Interviewer: The target is a JAB domain-containing protein from Alphaproteobacteria: MMTAPIIWRLPKAAMTASISEMARDGARGCEGVALWLGRRFAGIVTVTHVVALRGAGITRCPDRLSISPELLNEVTMLAIRAGVYLVGQIHSHPSTWVDLSEADKRYGIRVHGFLSVVAPDFARRPNTALAECGVHIFDRGAWRRLGAIERTCRVIAATGDVSVEQVGDMS

The starting minibinder is: MKFNGLELTKKGDKYILRSEDGNEVEVADEEITEDEPNKAVQLADKIVLVQRDEDDNAHPNEIGREED

Computed backbone of the complex, before any changes:
């Protein structure tokens, strides 16, 4: 029996906050990342939180990112307290190449229905649109990039604000 | 390793992932490889990510739930 396709409701505010967060690292010539928390109901995933990561548990380099299990655990504790789940992420690349790299695929969260977006140009442009990004899902054991038509149908704009949370500690 | 109601115990070439409600599942050590260091495992209705740290220890994190 075929599973109905997942639909993501992604508020514009989530993109704006995520781009702003990643631009901090882009200013230093490093890839950035933001995580998305949300609710899943009847095949619809609604993003409700943008998580900015801080501290020693995240490694930001010109060509890779990694998130320690301890830092990810802090994110999941926030999600549990808020009654939401980790549902996706966005990270930046240095250029206009927005496919997932082999490292992105290897170190990604390989959960069915997980949304992974790649923003171009170190996320330096505050008005970067989703259409400029590579949009990927983890589907039946592999990452798959959505074409423009499928992206438009499956990742739709939502109204409303998002919570922006910081997780991790600089000390 | 115990974390947030989840316990991951190594037994030979396998890990046993257990929740406080008594559900458990085996995860083979070779499924958490250098080429796939993050392994998503279903435990009852939970989706649990098993990650290796820099000391090669495995950690469980509940990251989602199974859709009906």
């Amino acid at each position: 029996m075929m599973t109905a396709p997942i639909i993501w409701r992604l508020p514009k505010a989530a993109m704006t906050a995520s781009i702003s967060e990643m631009a901090r690292d882009g200013a230093r010539g490093c890839e950035g990342v933001a995580l998305w928390l949300g609710r899943r109901f009847a095949g619809i995933v609604t993003v409700t939180h943008v998580v900015a990561l801080r501290g020693a548990g995240i490694t930001r380099c010109p060509d890779r990112l990694s998130i320690s299990p301890e830092l990810l655990n802090e994110v999941t504790m926030l999600a549990i307290r808020a009654g939401v789940y980790l549902v996706g992420q966005i990270h930046s690349h240095p250029s206009t190449w927005v496919d997932l790299s082999e490292a992105d695929k290897r170190y990604g969260i390989r959960v069915h229905g997980f949304l992974s977006v790649v923003a171009p140009d170190f996320a330096r442009r505050p008005n970067t649109a989703l259409a400029e990004c590579g949009v990927h899902i983890f589907d039946r054991g592999a990452w798959r990039r959505l074409g423009a038509i499928e992206r438009t149908c499956r990742v739709i704009a939502a109204t409303g604000d998002v919570s922006v949370e910081q997780v991790g500690d600089m000390s | 390793m115990k974390f947030n109601g989840l316990e991951l115990t190594k037994k030979g070439d396998k890990y046993i992932l257990r929740s406080e409600d008594g559900n458990e599942v085996e995860v083979a050590d070779e499924e958490i490889t250098e080429d796939e260091p993050n392994k998503a495992v279903q435990l009852a209705d939970k989706i649990v990510l098993v990650q290796r740290d820099e000391d090669d220890n495995a950690h469980p994190n509940e990251i989602g739930r199974e859709e009906d």

All structures and outcomes here come from comparing computed predictions, not from measurements.

Is predicted binding gained or reduced with P37I+H59N+N61H?

Designer: Reduced. Originally, binder P37 rests on target R106 and Y107, binder H59 on target P69, and binder N61 hydrogen-bonds to that proline's backbone. The mutant cannot be placed reliably, so its contacts are unknown.

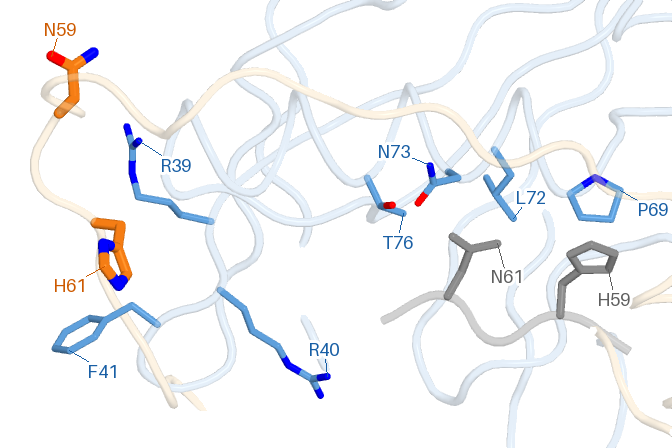
N61H and H59N overlaid on the earlier pose, with old side chains gray, new ones orange and target residues, including P69, L72 and N73, blue. Here and below, any dashes link polar atoms that lie close in one sampled model; the text goes by what most predictions agree on, which may be fewer bonds.

Interviewer: Briefly, how does I47L change predicted binding?

Designer: It erodes it. Binder I47, on a strand, touches target V111, whereas leucine yields no dependable complex. Both are hydrophobic, so branching may matter.

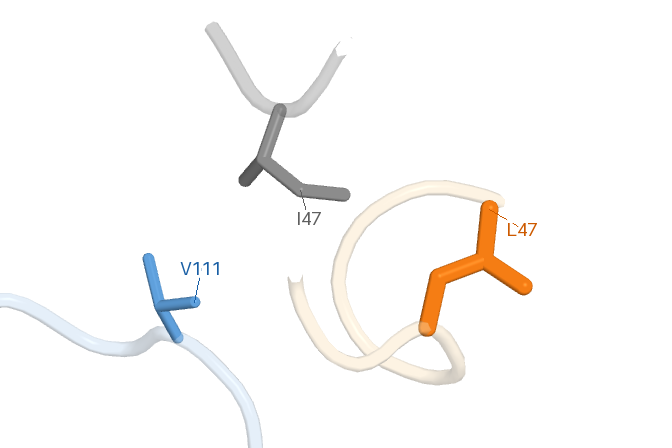
I47L on the earlier pose, with target V111.

Interviewer: I'm considering ordering F3Y. Should it bind better or worse than the working design?

Designer: Worse; predicted binding drops. Binder F3, on the first strand, lies against target N73. With the added hydroxyl, the placement is too uncertain to show why.

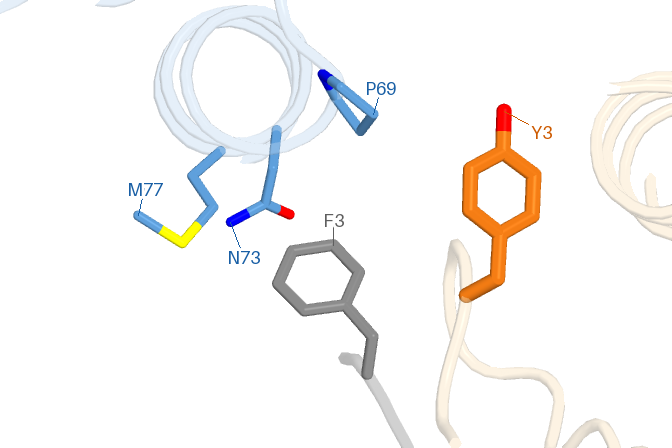
F3Y on the earlier pose, with target P69, N73 and M77.

Interviewer: In which direction does D35Q+R52M+I63L push modelled binding?

Designer: Downward. Binder I63 meets target V111, binder D35 grazes target R106, and binder R52 has no lasting contact. No clear arrangement emerges afterward, and the three effects cannot be separated.

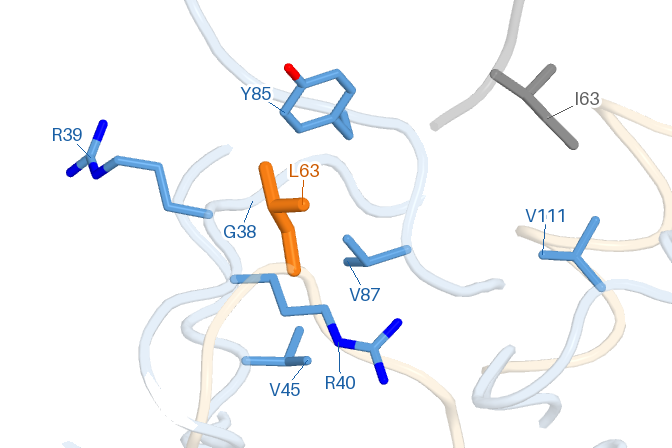
I63L on the earlier pose, with target Y85, V87 and V111.

Interviewer: If I drop E36R+I47V+G64R, am I missing a better binder?

Designer: No, expected binding declines, and the docking is unresolved. Binder E36 forms a salt bridge with target R110, which arginine could turn into repulsion. But the binder also changes at I47, against target V111, and G64, beside target Y85.

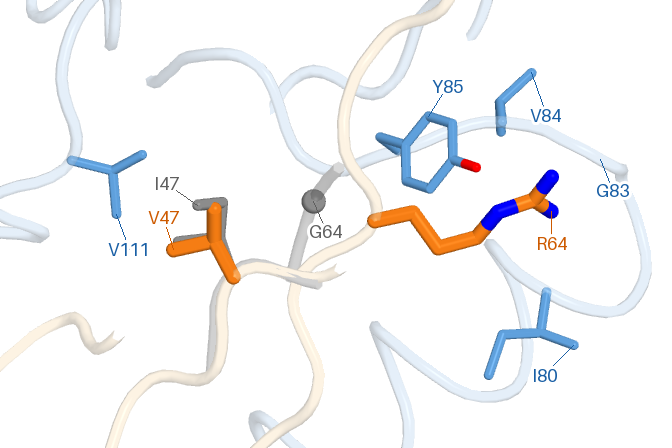
G64R and I47V on the earlier pose, with target Y85 and V111.

Interviewer: Would F3L+E30Y+Q42E strengthen the grip?

Designer: No, it weakens the predicted grip and leaves the placement doubtful. Binder E30 and Q42 have no consistent contacts, so losing the ring against target N73 is a plausible, unproven cause.

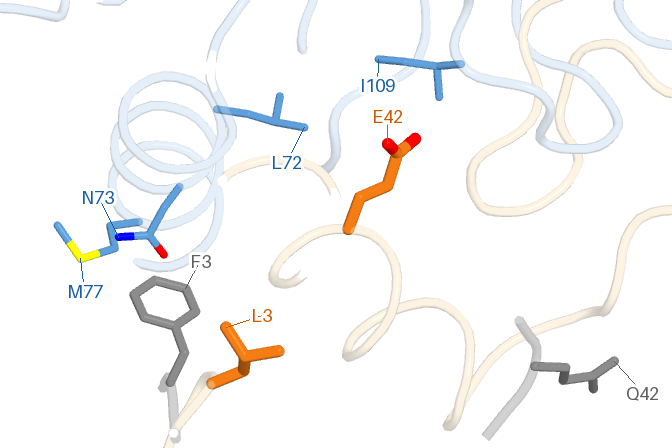
F3L and Q42E on the earlier pose, with target N73 and I109.

Interviewer: Does H59Y gain or lose binding?

Designer: It gains, in the prediction, and becomes the working design. Tyrosine keeps this strand position's contact with target P69, while binder D53 loses its own. The larger aromatic face may suit proline's nonpolar ring.

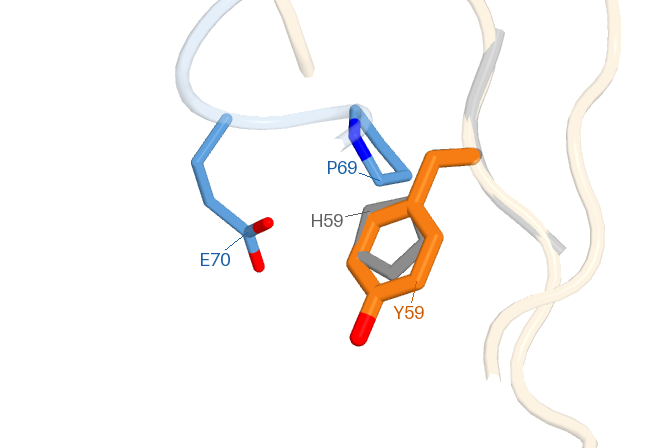
H59Y with target P69 and E70.

Interviewer: What does N4F+N38I+N61F do?

Designer: It sharply erodes predicted binding. Binder N4 touches target M77 and I80. Binder N38 hydrogen-bonds to target Y107's backbone, and binder N61 to target T76 and P69's backbone. The new side chains cannot make those bonds, which may be why no convincing complex forms.

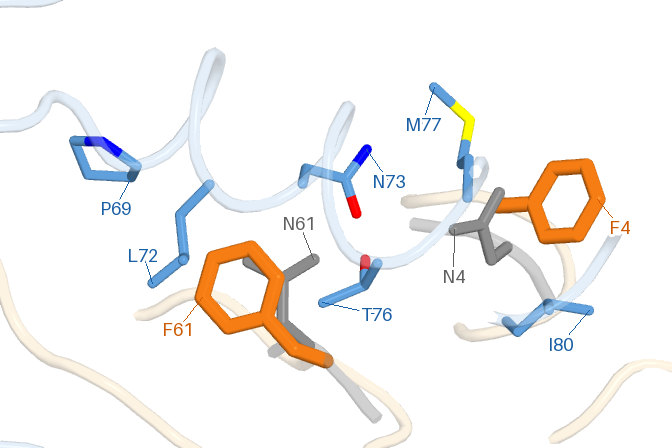
N61F and N4F with target P69, T76, M77 and I80.

Interviewer: Suppose I order F3Y now, on top of H59Y. Better or worse?

Designer: Far worse, by prediction. Here binder F3 lies against target P69, E70 and N73. Tyrosine again has no settled position, so perhaps its hydroxyl fits poorly in these surroundings.

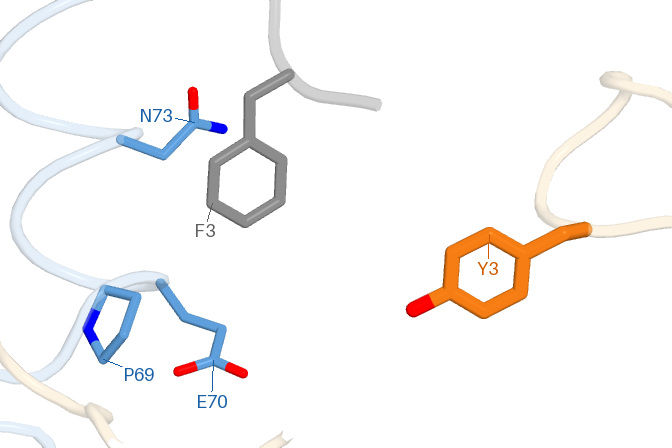
F3Y on the earlier pose, with target P69, E70 and N73.

Interviewer: Which way does N61Q move predicted binding?

Designer: Nowhere much, so the working design stays. The longer amide keeps the bond to target P69's backbone and the packing against target L72 and N73, but not the bond to target T76. Binder I63 gains target L86, while binder N38 loses its bond to target Y107 and binder I47 leaves target V111. These shifts may cancel.

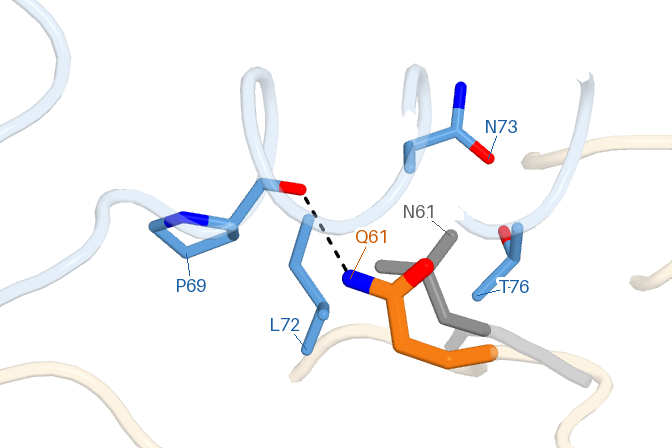
N61Q with target P69, L72, N73 and T76.

Interviewer: Would skipping N4W+N61M+I63D cost me a better binder?

Designer: No, computed binding falls steeply, with no trustworthy placement. Methionine lacks binder N61's hydrogen-bonding amide, aspartate puts charge where isoleucine meets target V111, and tryptophan adds bulk by target M77 and I80. Any could contribute.

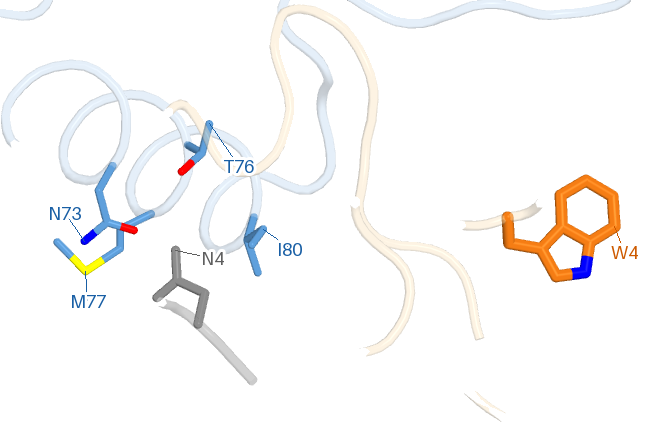
N4W on the earlier pose, with target M77 and I80.

Interviewer: Would F3Y+E54R+N61F tighten the hold?

Designer: Yes, the predicted hold strengthens greatly, and this becomes the working design. Binder F61 trades asparagine's hydrogen bonds for a ring against target P69, L72 and N73. Binder Y3 keeps target P69 and N73 but leaves E70, and binder position 54 still has no stable contact.

Elsewhere, binder N38 moves its backbone partner from target Y107 to R110, and binder L49 gains target I109. Binder I47 loses target V111, and binder Q51 its bond to target I67. Aromatic packing may suit this helical patch, but F3Y and N61F each appear in earlier losses, so only the combination earns credit.

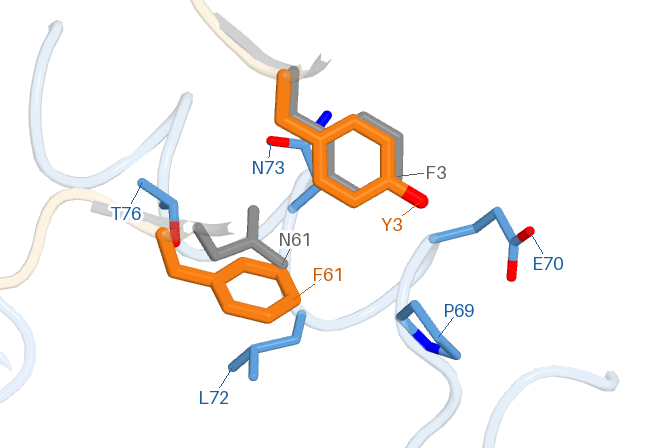
N61F and F3Y with target P69, E70, L72 and N73.

Interviewer: Is modelled binding gained or reduced with Y59E+F61I+E66Y?

Designer: Greatly reduced, and the new contacts are unclear. Two binder rings covering target P69 disappear, which probably matters more than changing binder E66, a loop residue without a regular partner.

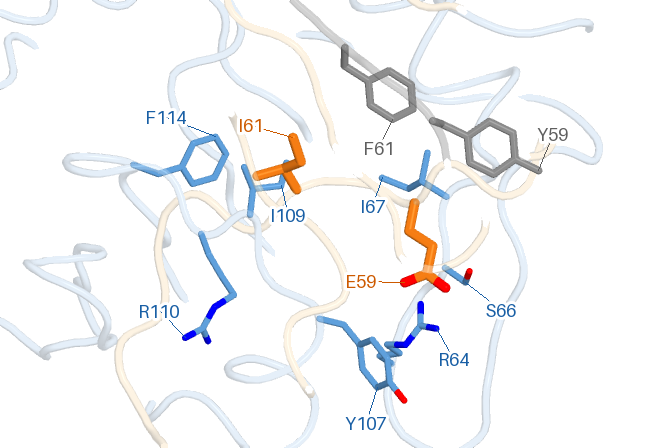
F61I and Y59E on the earlier pose, with target I67, Y107 and I109.

Interviewer: Tell me briefly how I63A changes binding.

Designer: It severely erodes expected binding. Binder I63 reaches from its strand to target L86 and V111, while the alanine version finds no definite seat. A methyl group is probably too small for this hydrophobic patch.

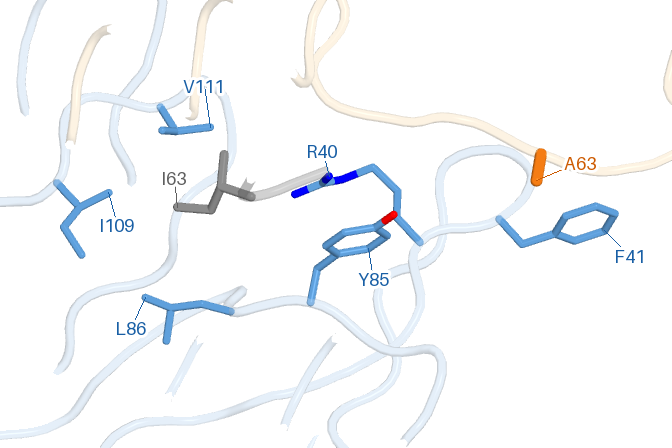
I63A on the earlier pose, with target L86 and V111.

Interviewer: Before I order F61S+E62Y+G64I, is it predicted to bind better or worse?

Designer: Much worse, with no reliable pose. Serine removes the ring against target P69, L72 and N73. Binder E62 touches target I80 and hydrogen-bonds to target Y85, which binder G64 skims. Lost packing or new crowding could be responsible.

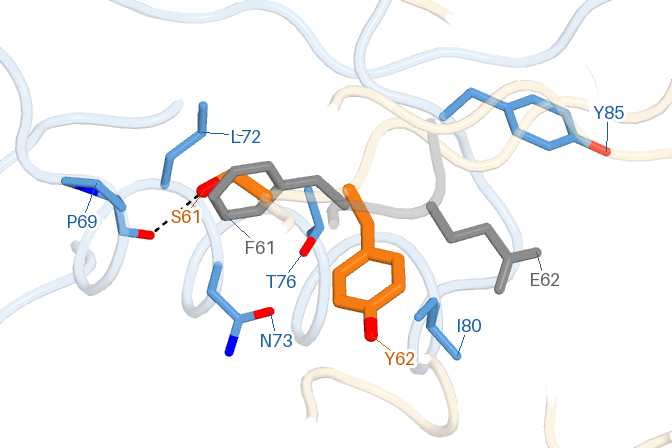
F61S and E62Y with target P69, L72, I80 and Y85.

Interviewer: Where does E36W+A40Q+I63W push computed binding?

Designer: Far downward, and the placement becomes uncertain. Tryptophan cannot keep binder E36's salt bridge to target R110. Binder A40 and I63 both touch target V111, where larger replacements may not fit.

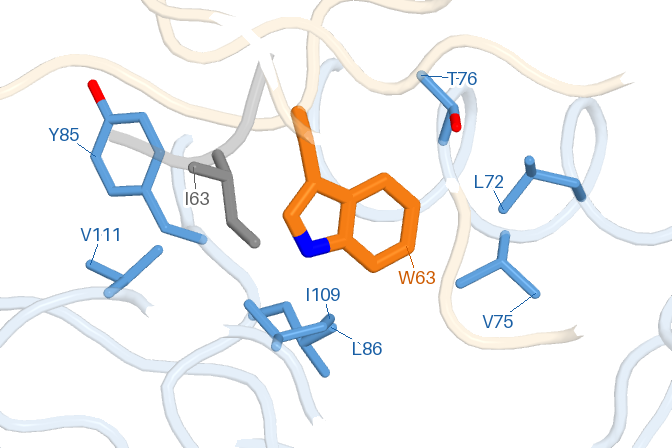
I63W with target L72, L86 and V111.

Interviewer: I'm tempted to drop Y3L+Y59H+F61N. Would I miss an improvement?

Designer: No, predicted binding declines heavily, without a credible complex. All three binder rings touch target P69. Even though two positions simply revert, dismantling this aromatic cluster appears costly.

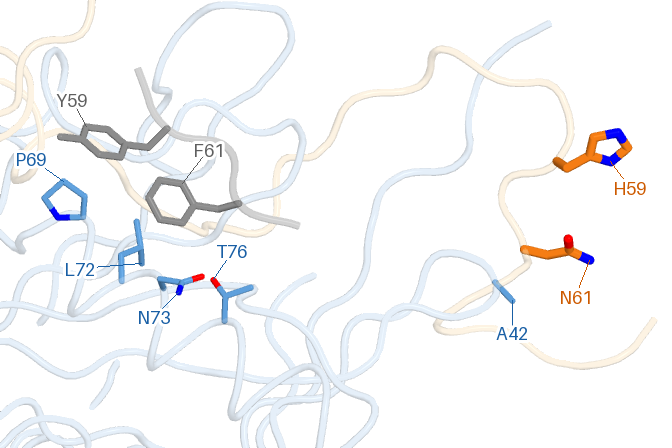
F61N and Y59H on the earlier pose, with target P69, L72 and N73.

Interviewer: Would Y3R+N38Q+E62I firm up the grip?

Designer: No, the modelled grip is far weaker and its geometry unresolved. Binder N38 hydrogen-bonds to the backbone of target G108 and R110, where glutamine may be too long. The binder also gives up its Y3 ring and the carboxylate bonded to target Y85.

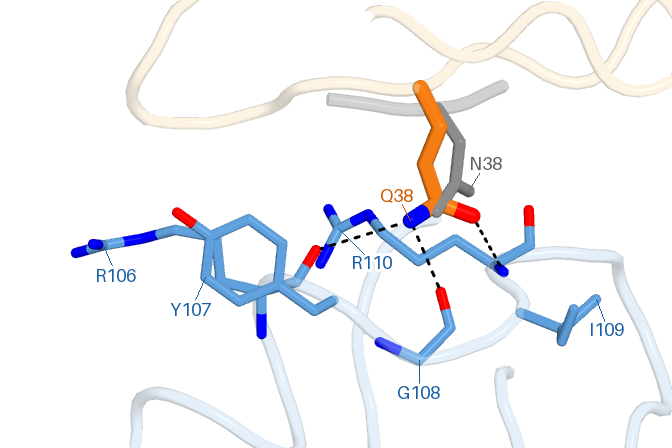
N38Q with target G108, I109 and R110.

Interviewer: Is predicted binding gained or reduced with Y3R+N4D+N38D?

Designer: Strongly reduced, with no dependable placement. Aspartate cannot donate hydrogen bonds as binder N38 can. Charges also replace binder Y3, against target P69 and N73, and binder N4, which brushes that helix, so the cause remains open.

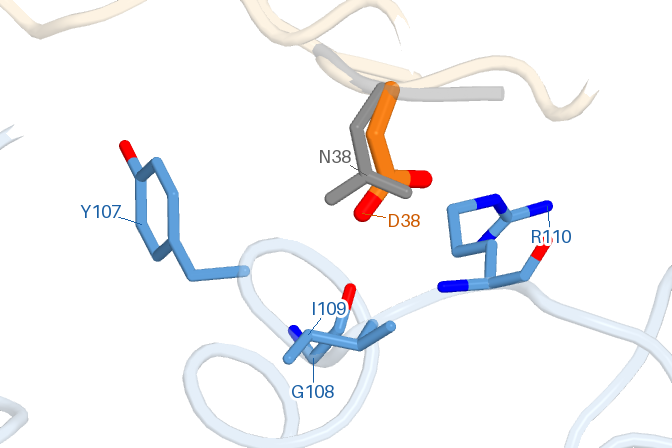
N38D on the earlier pose, with target G108 and R110.

Interviewer: Which design is best overall?

Designer: The one carrying F3Y+E54R+H59Y+N61F, with a confidently modelled interface and far better predicted binding than the start: MKYNGLELTKKGDKYILRSEDGNEVEVADEEITEDEPNKAVQLADKIVLVQRDRDDNAYPFEIGREED

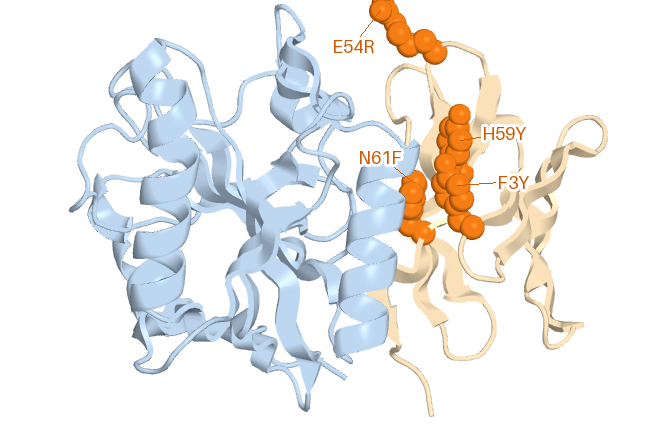
The final complex, target pale blue and binder pale orange, with side chains that differ from the start as orange spheres.

Interviewer: What does this target want from a binder?

Designer: The predictions favor aromatic binder residues at 3, 59 and 61 around target P69 and its helix, though Y3 succeeds only alongside R54 and F61. They favor a medium-sized hydrophobic residue, binder I63, against target L86 and V111, with binder A40 and L49 covering target V111 and I109.

Polar contacts complete the modelled interface. Acidic binder D35 and E36 pair with target R106 and R110, beside binder P37 on target Y107. Binder N38's short amide bonds to the target loop's backbone, and binder E62 and R65 bond to target Y85.

The predictions argue against shrinking binder 63 and, in the starting design, against leucine at 47. Less certainly, because those mutations come in groups, they disfavor charge or bulk at 63, stripping the aromatic cluster, and replacing binder E36 or N38.